The target is a DUF2171 domain-containing protein from Thermaceae.

Target sequence: MHWQTIDQYEDFQLGTEIVWLSSDGVLRGSISEMAQSPEGTVFWLSCAPFWVKPEAVRHAAAHWKASSFSQPPTHP

Starting nanobody, numbered sequentially along its chain: QVQLVESGGGLVQPGGSLRLSCVASGFTFSFRAANWFRQAPGKEREFVAGVNTLTGFIYYADSVKGRFTVSRDDAKNTVYLQMNSLKPEDTGVYYCKRRGPYPWDVLWGQGTQVTVSS

The predicted pose of the binder on its target:
């Protein structure tokens, strides 16, 4: 298994403030590490005890902007 | 040699309590997380609860939230799972999983049986 640590993925970088859309609720944190293999990319978050896939992560700035005066999960 | 040993399982009536321990020995580095999984007969192993040891953040599966508590004693390299208000659905083998600094640094314990019978 060929894992490599990376410092950028799409619009995310180390330290980016994020929310994790977990199965048990939305949790706020930051990205501590990113790793990549042929099987995909994973993030190590301050608010999770396991590696999380980028698909479940959003920028906290975008989430706060959307949630402060915007929609529930069905985004327009 | 690095080992994880779970203990504290047993037979208990519904509504009862058990406290599981996971002791790590032989580690030459700090782990970044300690997790509890469980597996009922005929089912896949499922996440129960875990702690991000760098930040102290604790995450629970919805099915155990409010009933189970993760704690740890870093001086003893031990992670605990306090299980209260146990239900028959909690029956299974409970495994400790610890994660090192890299995605491939994963270690499992041998498991401890928890049986909740009415």
């Amino acid at each position: 298994m060929h894992w490599q640590t990376i410092d950028q993925y799409e619009d995310f970088q180390l330290g980016t403030e994020i929310v994790w859309l977990s199965s048990d609720g939305v949790l706020r944190g930051s990205i501590s590490e990113m790793a990549q293999s042929p099987e995909g990319t994973v993030f190590w978050l301050s608010c999770a005890p396991f590696w999380v896939k980028p698909e479940a992560v959003r920028h906290a700035a975008a989430h706060w902007k959307a949630s402060s005066f915007s929609q529930p999960p069905t985004h327009p | 040699q690095v080992q994880l040993v779970e203990s504290g399982g047993g037979l208990v009536q519904p509504g009862g309590s058990l406290r599981l321990s996971c002791v790590a020995s032989g580690f030459t580095f700090s782990f970044r997380a300690a997790n509890w999984f469980r597996q009922a007969p005929g089912k896949e192993r499922e996440f129960v609860a875990g702690v991000n040891t760098l930040t102290g953040f604790i995450y629970y599966a919805d099915s155990v939230k409010g009933r189970f508590t993760v704690s740890r004693d870093d001086a003893k390299n031990t992670v605990y799972l306090q299980m209260n208000s146990l239900k028959p659905e909690d029956t299974g083998v409970y495994y400790c999983k610890r994660r090192g600094p890299y995605p491939w640094d994963v270690l499992w314990g041998q498991g401890t049986q928890v049986t909740v019978s009415s």

All structures here are predicted, and every change in binding is computed from them rather than measured.

## Round 1

What does A33D/P103R do to the starting nanobody?

It ranks far worse, and the start remains the incumbent. Binder A33 rests against target W44 and P49, while binder P103 meets target W3, A35 and W51. The variant cannot be placed reliably. Burying charges against these largely nonpolar surfaces is probably costly, though neither edit can be blamed individually.

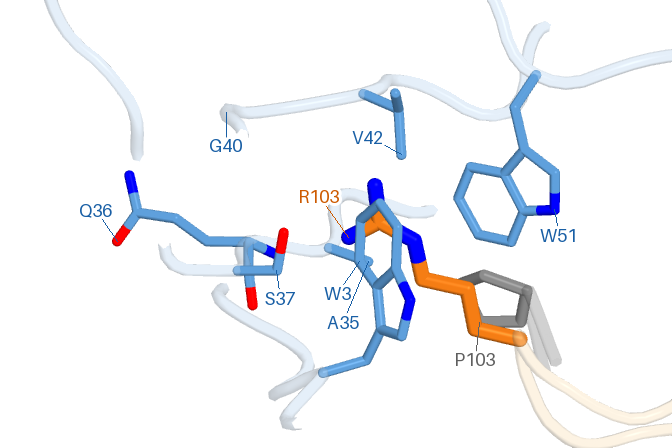
P103R is overlaid on the earlier pose near target W3, A35 and W51, with the old side chain gray, the new one orange and target residues blue. Here and below, any dashes link polar atoms that lie close in one sampled model; the text counts only contacts that most of the models share.

## Round 2

How does Y59V/P103M compare with the incumbent?

It is a far poorer predicted binder, with no dependable pose. In CDR2, binder Y59 contacts target W20, S22, L27, P49 and F50 and hydrogen-bonds to target D24. Valine lacks both the ring and the hydroxyl, a plausible cause, but the methionine replacing proline near target W3 may contribute.

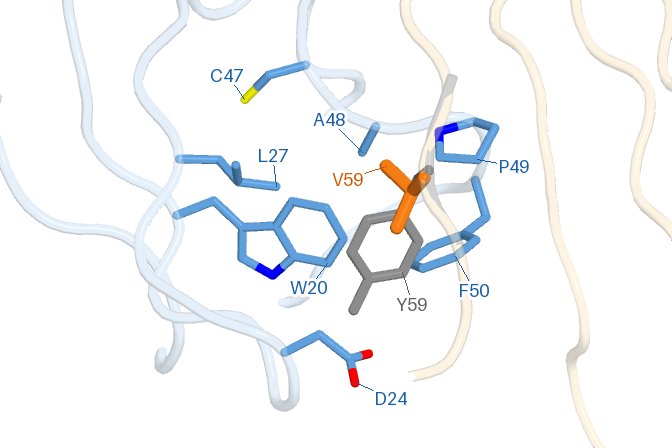
Y59V is laid onto the earlier pose beside target W20, D24, L27 and F50.

## Round 3

What follows from N52S/Y59M?

The pair is predicted to impair binding severely, leaving the complex uncertain. Binder N52 in CDR2 hydrogen-bonds to the backbone of target L45 and A48, which a shorter serine may not reach. Methionine at binder position 59 offers hydrophobic bulk without tyrosine's flat face or hydroxyl. Either loss could matter.

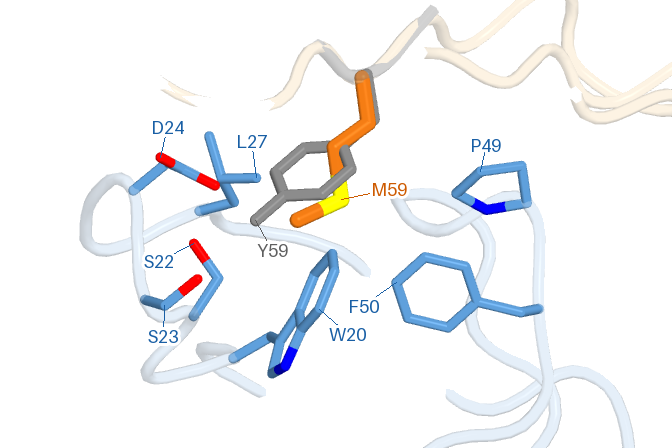
Y59M is superimposed on the earlier pose among target W20, S22, D24 and F50.

## Round 4

How does P103V fare by itself?

It underperforms badly in silico. The CDR3 proline lies against target W3, A35 and W51, whereas the valine variant has no trustworthy placement. Both residues are small and nonpolar, so the contacts do not explain such a large drop. Proline's restraint on the loop may matter in this particular sequence.

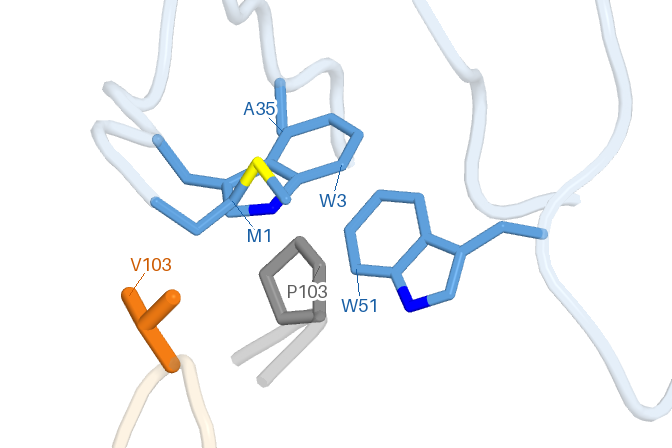
P103V is shown on the earlier pose with target M1, W3, A35 and W51.

## Round 5

Where does N52T rank?

It ranks far worse than the incumbent and yields no reliable complex. Threonine is polar, but it is shorter than asparagine and branches close to the main chain. It probably cannot reproduce the amide's hydrogen bonds to the backbone of target L45 and A48, which depend on distance and direction.

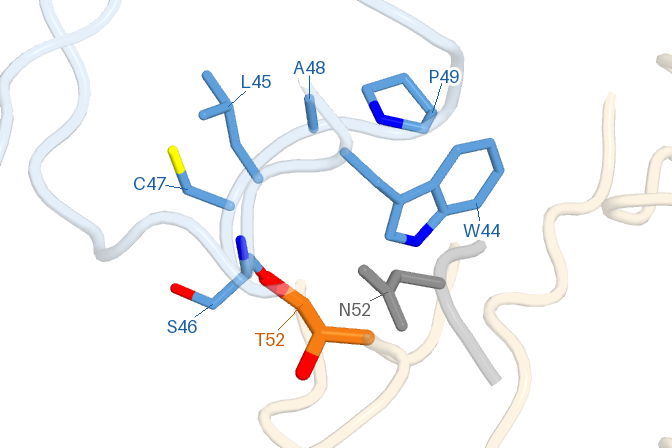
N52T appears beside the target stretch from W44 to P49.

## Round 6

What is the effect of R32K?

The edit is predicted to improve binding, and the variant becomes the incumbent. In CDR1, lysine keeps arginine's salt bridge to target E33 and its contact with target W44. Both side chains suit this spot, offering a positive tip to the acid and a hydrocarbon stem to the ring. The unchanged contacts do not reveal why lysine is preferred.

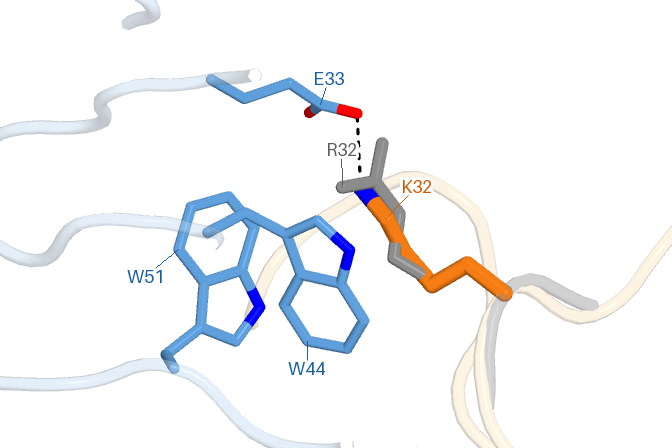
R32K is shown with target E33, W44 and W51.

## Round 7

How does S30T/P103V do with K32 in place?

It outperforms the incumbent in silico, and both edits are carried forward. Binder position 30 makes no lasting target contact before or after. Binder V103 retains proline's contacts with target W3 and W51 but loses target A35.

The same valine fares badly in round 4, so its effect appears to depend on the surrounding sequence. Binder K32, T30 or both could make the difference, and the contacts do not settle which.

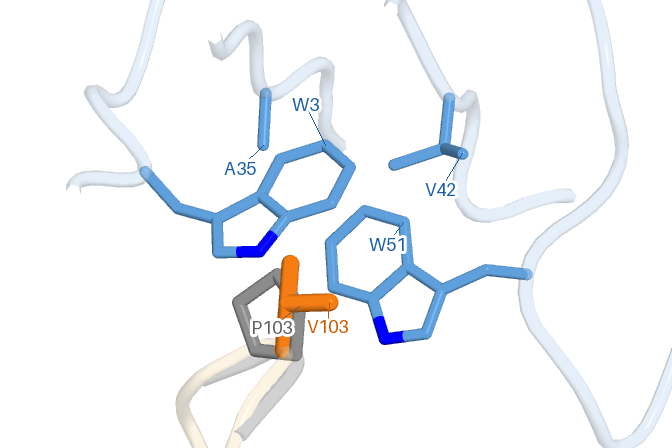
P103V is drawn beside target W3, A35, V42 and W51.

## Round 8

What happens with D105E?

The variant is a much poorer predicted binder and cannot be positioned with confidence. Binder D105 in CDR3 has no persistent contact with the target, and glutamate keeps its charge, so the interface offers no explanation. An effect on loop shape is possible.

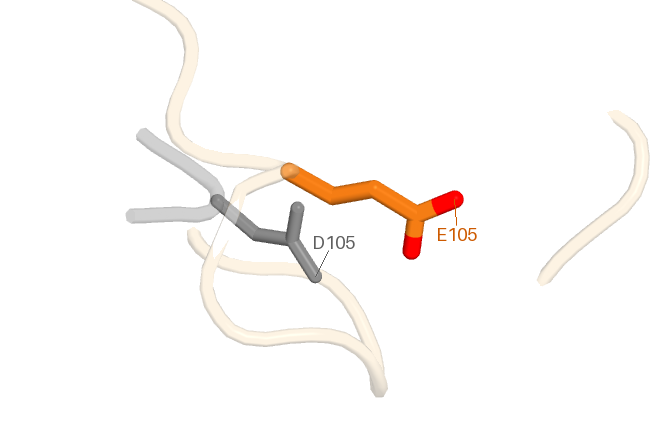
D105E is overlaid on the earlier pose, with no target residue near enough to draw.

## Round 9

How does the design respond to L54R/Y59E?

It ranks far worse, with no credible pose. Binder L54 only grazes target W44, but binder Y59 fills the patch around target W20, L27 and F50, here hydrogen-bonding to target S22 and D24. Glutamate removes the ring and may be repelled by that aspartate. The arginine's share of the loss is unknown.

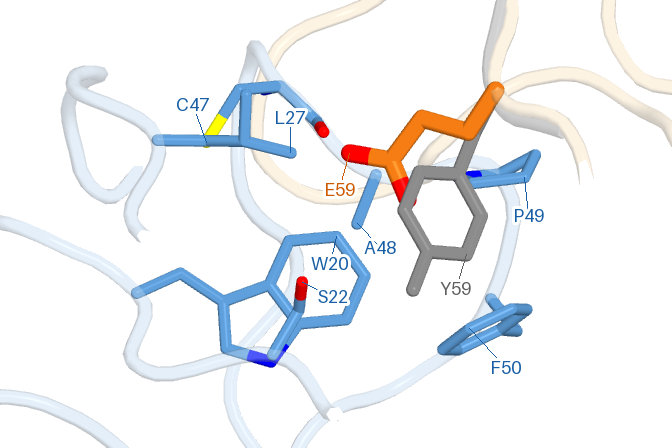
Y59E is laid onto the earlier pose near target W20, S22, L27 and F50.

## Round 10

What comes of K32S/F57L?

The edits are predicted to impair binding greatly, and no reliable arrangement emerges. Serine cannot replace the salt bridge from binder K32 to target E33 and has little stem to lay against target W44. Leucine removes the CDR2 ring that meets target L27 and C47. Either change could account for the result.

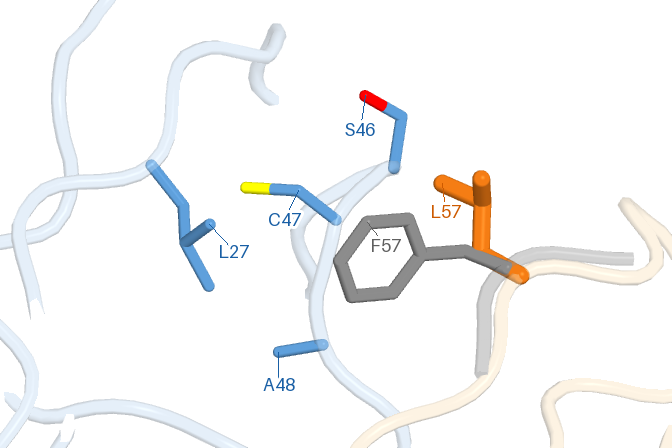
F57L is superimposed on the earlier pose beside target L27, S46, C47 and A48.

## Round 11

How does G50M compare?

It underperforms the incumbent by a wide margin in silico. Binder G50 in CDR2 just brushes target P49, and the methionine variant has no clear placement. Light contact need not mean spare room: the absence of a side chain may be what lets the target come so close.

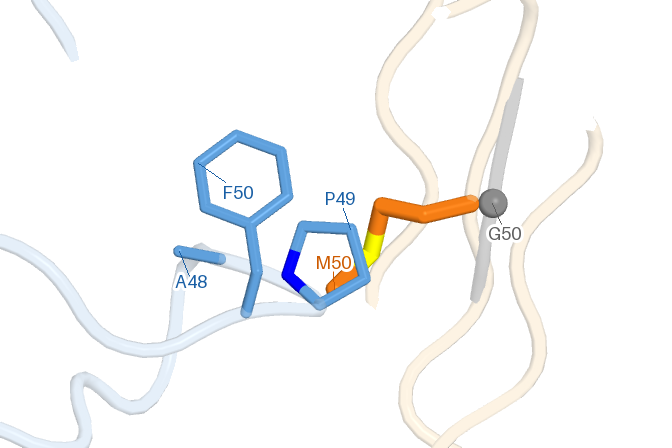
G50M is shown on the earlier pose with target A48, P49 and F50.

## Round 12

What does A33W do?

It makes a far poorer predicted binder whose pose is uncertain. The methyl group of binder A33 fits against target W44 and P49. Tryptophan matches their nonpolar character but is probably too large for the space. Together with round 1, this is consistent with a preference for something small and uncharged.

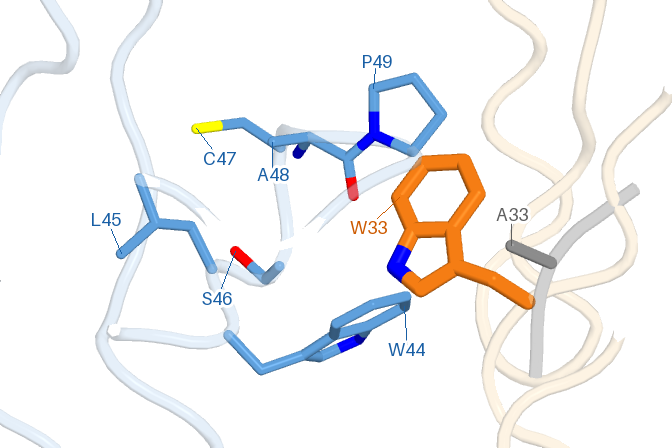
A33W appears alongside target residues W44 through P49.

## Round 13

Where does F57T stand against the incumbent?

It ranks far worse, without a dependable complex. Binder F57 leans on target L27 and C47, and a short, polar threonine probably cannot cover that hydrophobic surface. Unlike round 10, this round isolates the position and suggests that the large ring matters.

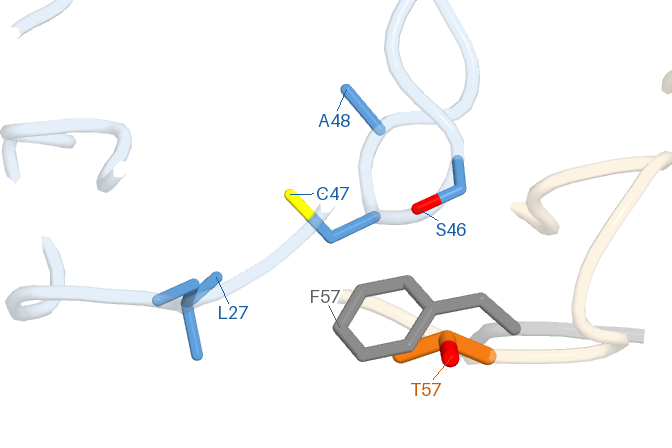
F57T is overlaid on the earlier pose near target L27, S46, C47 and A48.

## Round 14

What is the outcome of L54F?

It is predicted to impair binding sharply. Binder L54 in CDR2 makes only glancing contact with target W44. A phenylalanine might in principle stack on that ring, but the variant gives no reliable pose. The slight original contact does not explain the size of the loss.

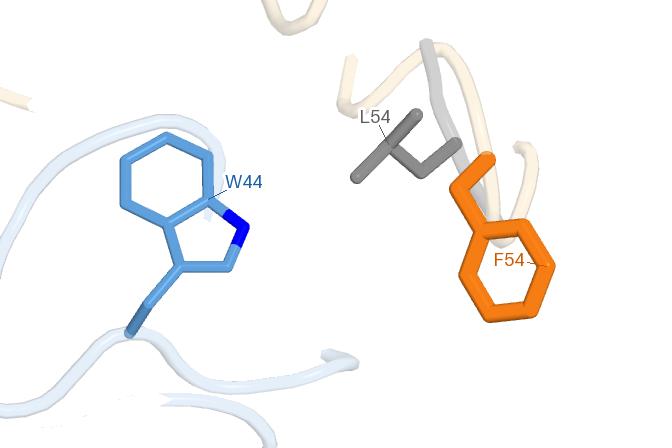
L54F is laid onto the earlier pose next to target W44.

## Round 15

How does G50A fare?

It underperforms heavily in silico and cannot be placed with any certainty. Even a methyl group is disfavored where binder G50 skims target P49. Since methionine also fares badly, the position may need either glycine's minimal size or its backbone freedom.

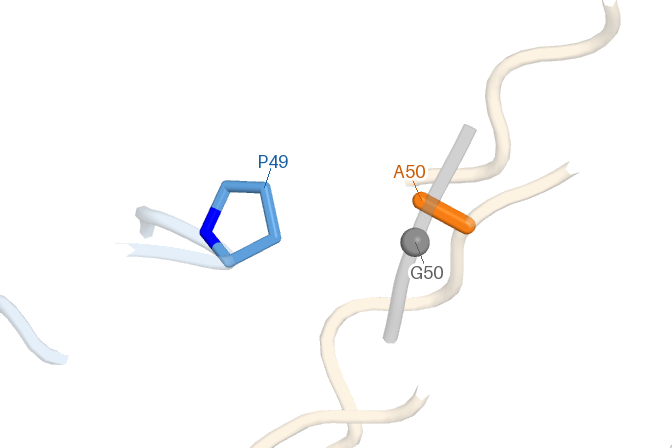
G50A is drawn with target P49.

## Round 16

What results from K32R/V51W?

The variant ranks far worse, and its pose is unresolved. Restoring arginine reverses the edit from round 6, although arginine can also engage target E33 and W44. Binder V51 has only marginal contact with target P49, and tryptophan there might distort CDR2. The two effects are not separated here.

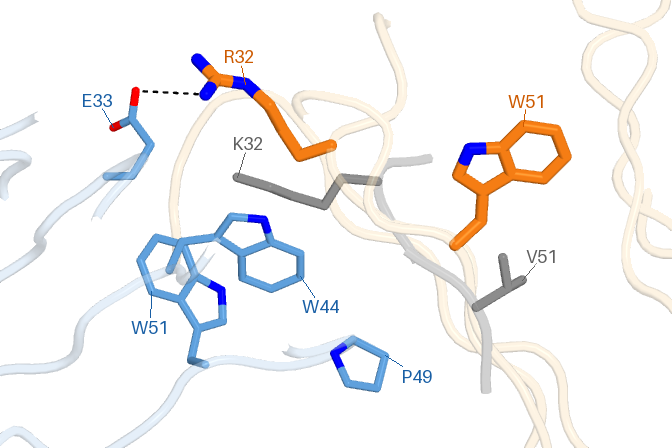
K32R/V51W is shown with target E33, W44, P49 and W51.

## Round 17

What does V106Y change?

It gives a better predicted binder, which becomes the incumbent. Binder V106 in CDR3 has no sustained target contact, whereas tyrosine both lies against target W51 and hydrogen-bonds to it. Its longer reach, ring and hydroxyl plausibly explain the gain. Elsewhere, binder R99 gains a salt bridge to target E33, while binder K32 loses contact with target W44.

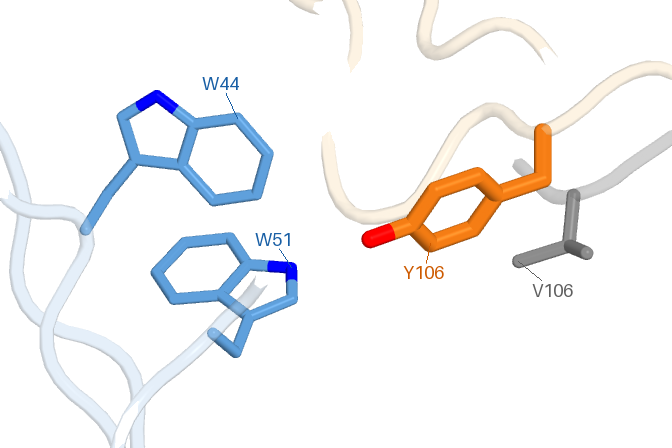
V106Y appears beside target W44 and W51.

## Round 18

How does V51D rank?

It ranks far worse, with no convincing placement, and the incumbent stays. The faint contact between binder V51 and target P49 explains little. Valine may instead support CDR2 from within the nanobody, a role that would suit neither a charged aspartate nor the bulky tryptophan of round 16.

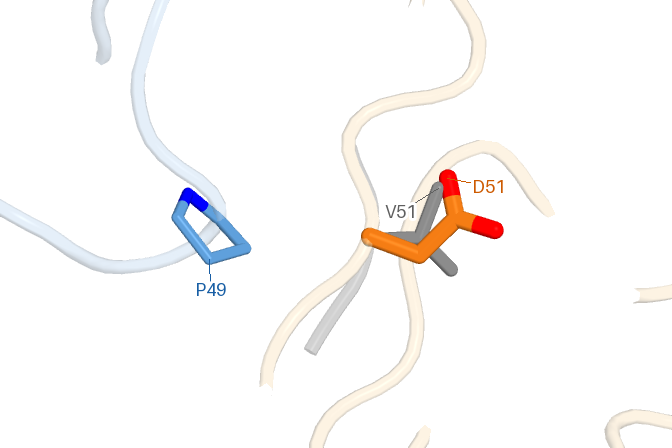
V51D is superimposed on the earlier pose near target P49.

## What the target wants

The best design overall carries S30T/R32K/P103V/V106Y. It ranks far better than the start, and its interface is predicted with moderate confidence.

Final sequence: QVQLVESGGGLVQPGGSLRLSCVASGFTFTFKAANWFRQAPGKEREFVAGVNTLTGFIYYADSVKGRFTVSRDDAKNTVYLQMNSLKPEDTGVYYCKRRGPYVWDYLWGQGTQVTVSS

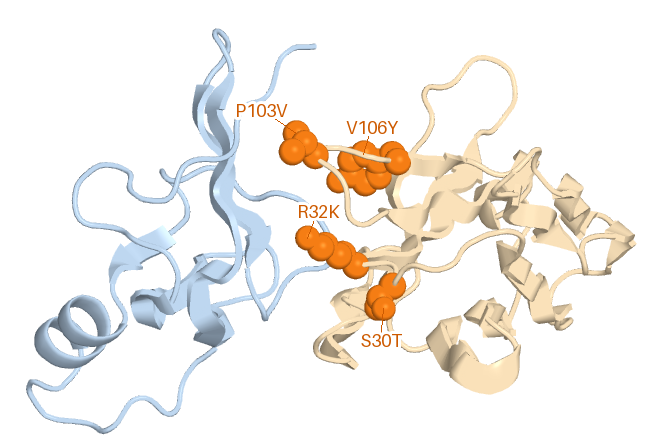
The whole final complex shows the target in pale blue and the binder in pale orange, with the S30T/R32K/P103V/V106Y side chains as orange spheres.

The predictions favor a close fit around the target loop from S46 to W51. Near target P49, that means keeping alanine at binder position 33 and glycine at 50. Binder N35, N52 and T55 hydrogen-bond to the target backbone, though only N52 is tested. Aromatic rings cover the neighboring hydrophobic surface: binder F57 meets target L27 and C47, and binder Y59 spans target W20, L27, P49 and F50, with its hydrogen bond now going to target S23.

At target E33, the favored design supplies positive charge through binder K32 and R99, with lysine preferred to arginine at 32. Target W3 and W51 are met by nonpolar and aromatic side chains from binder V103, W104 and Y106. The tyrosine's predicted benefit is shown by a single edit, whereas V103 is favored only in the company of T30 and K32.

The predictions argue against added bulk at binder positions 33, 50 and 54, charge at 51, a shorter side chain at 52, and loss of the rings at 57 and 59, although the evidence for 59 comes entirely from paired edits. They also favor keeping binder D105, where even a conservative edit with no lasting target contact at stake ranks far worse.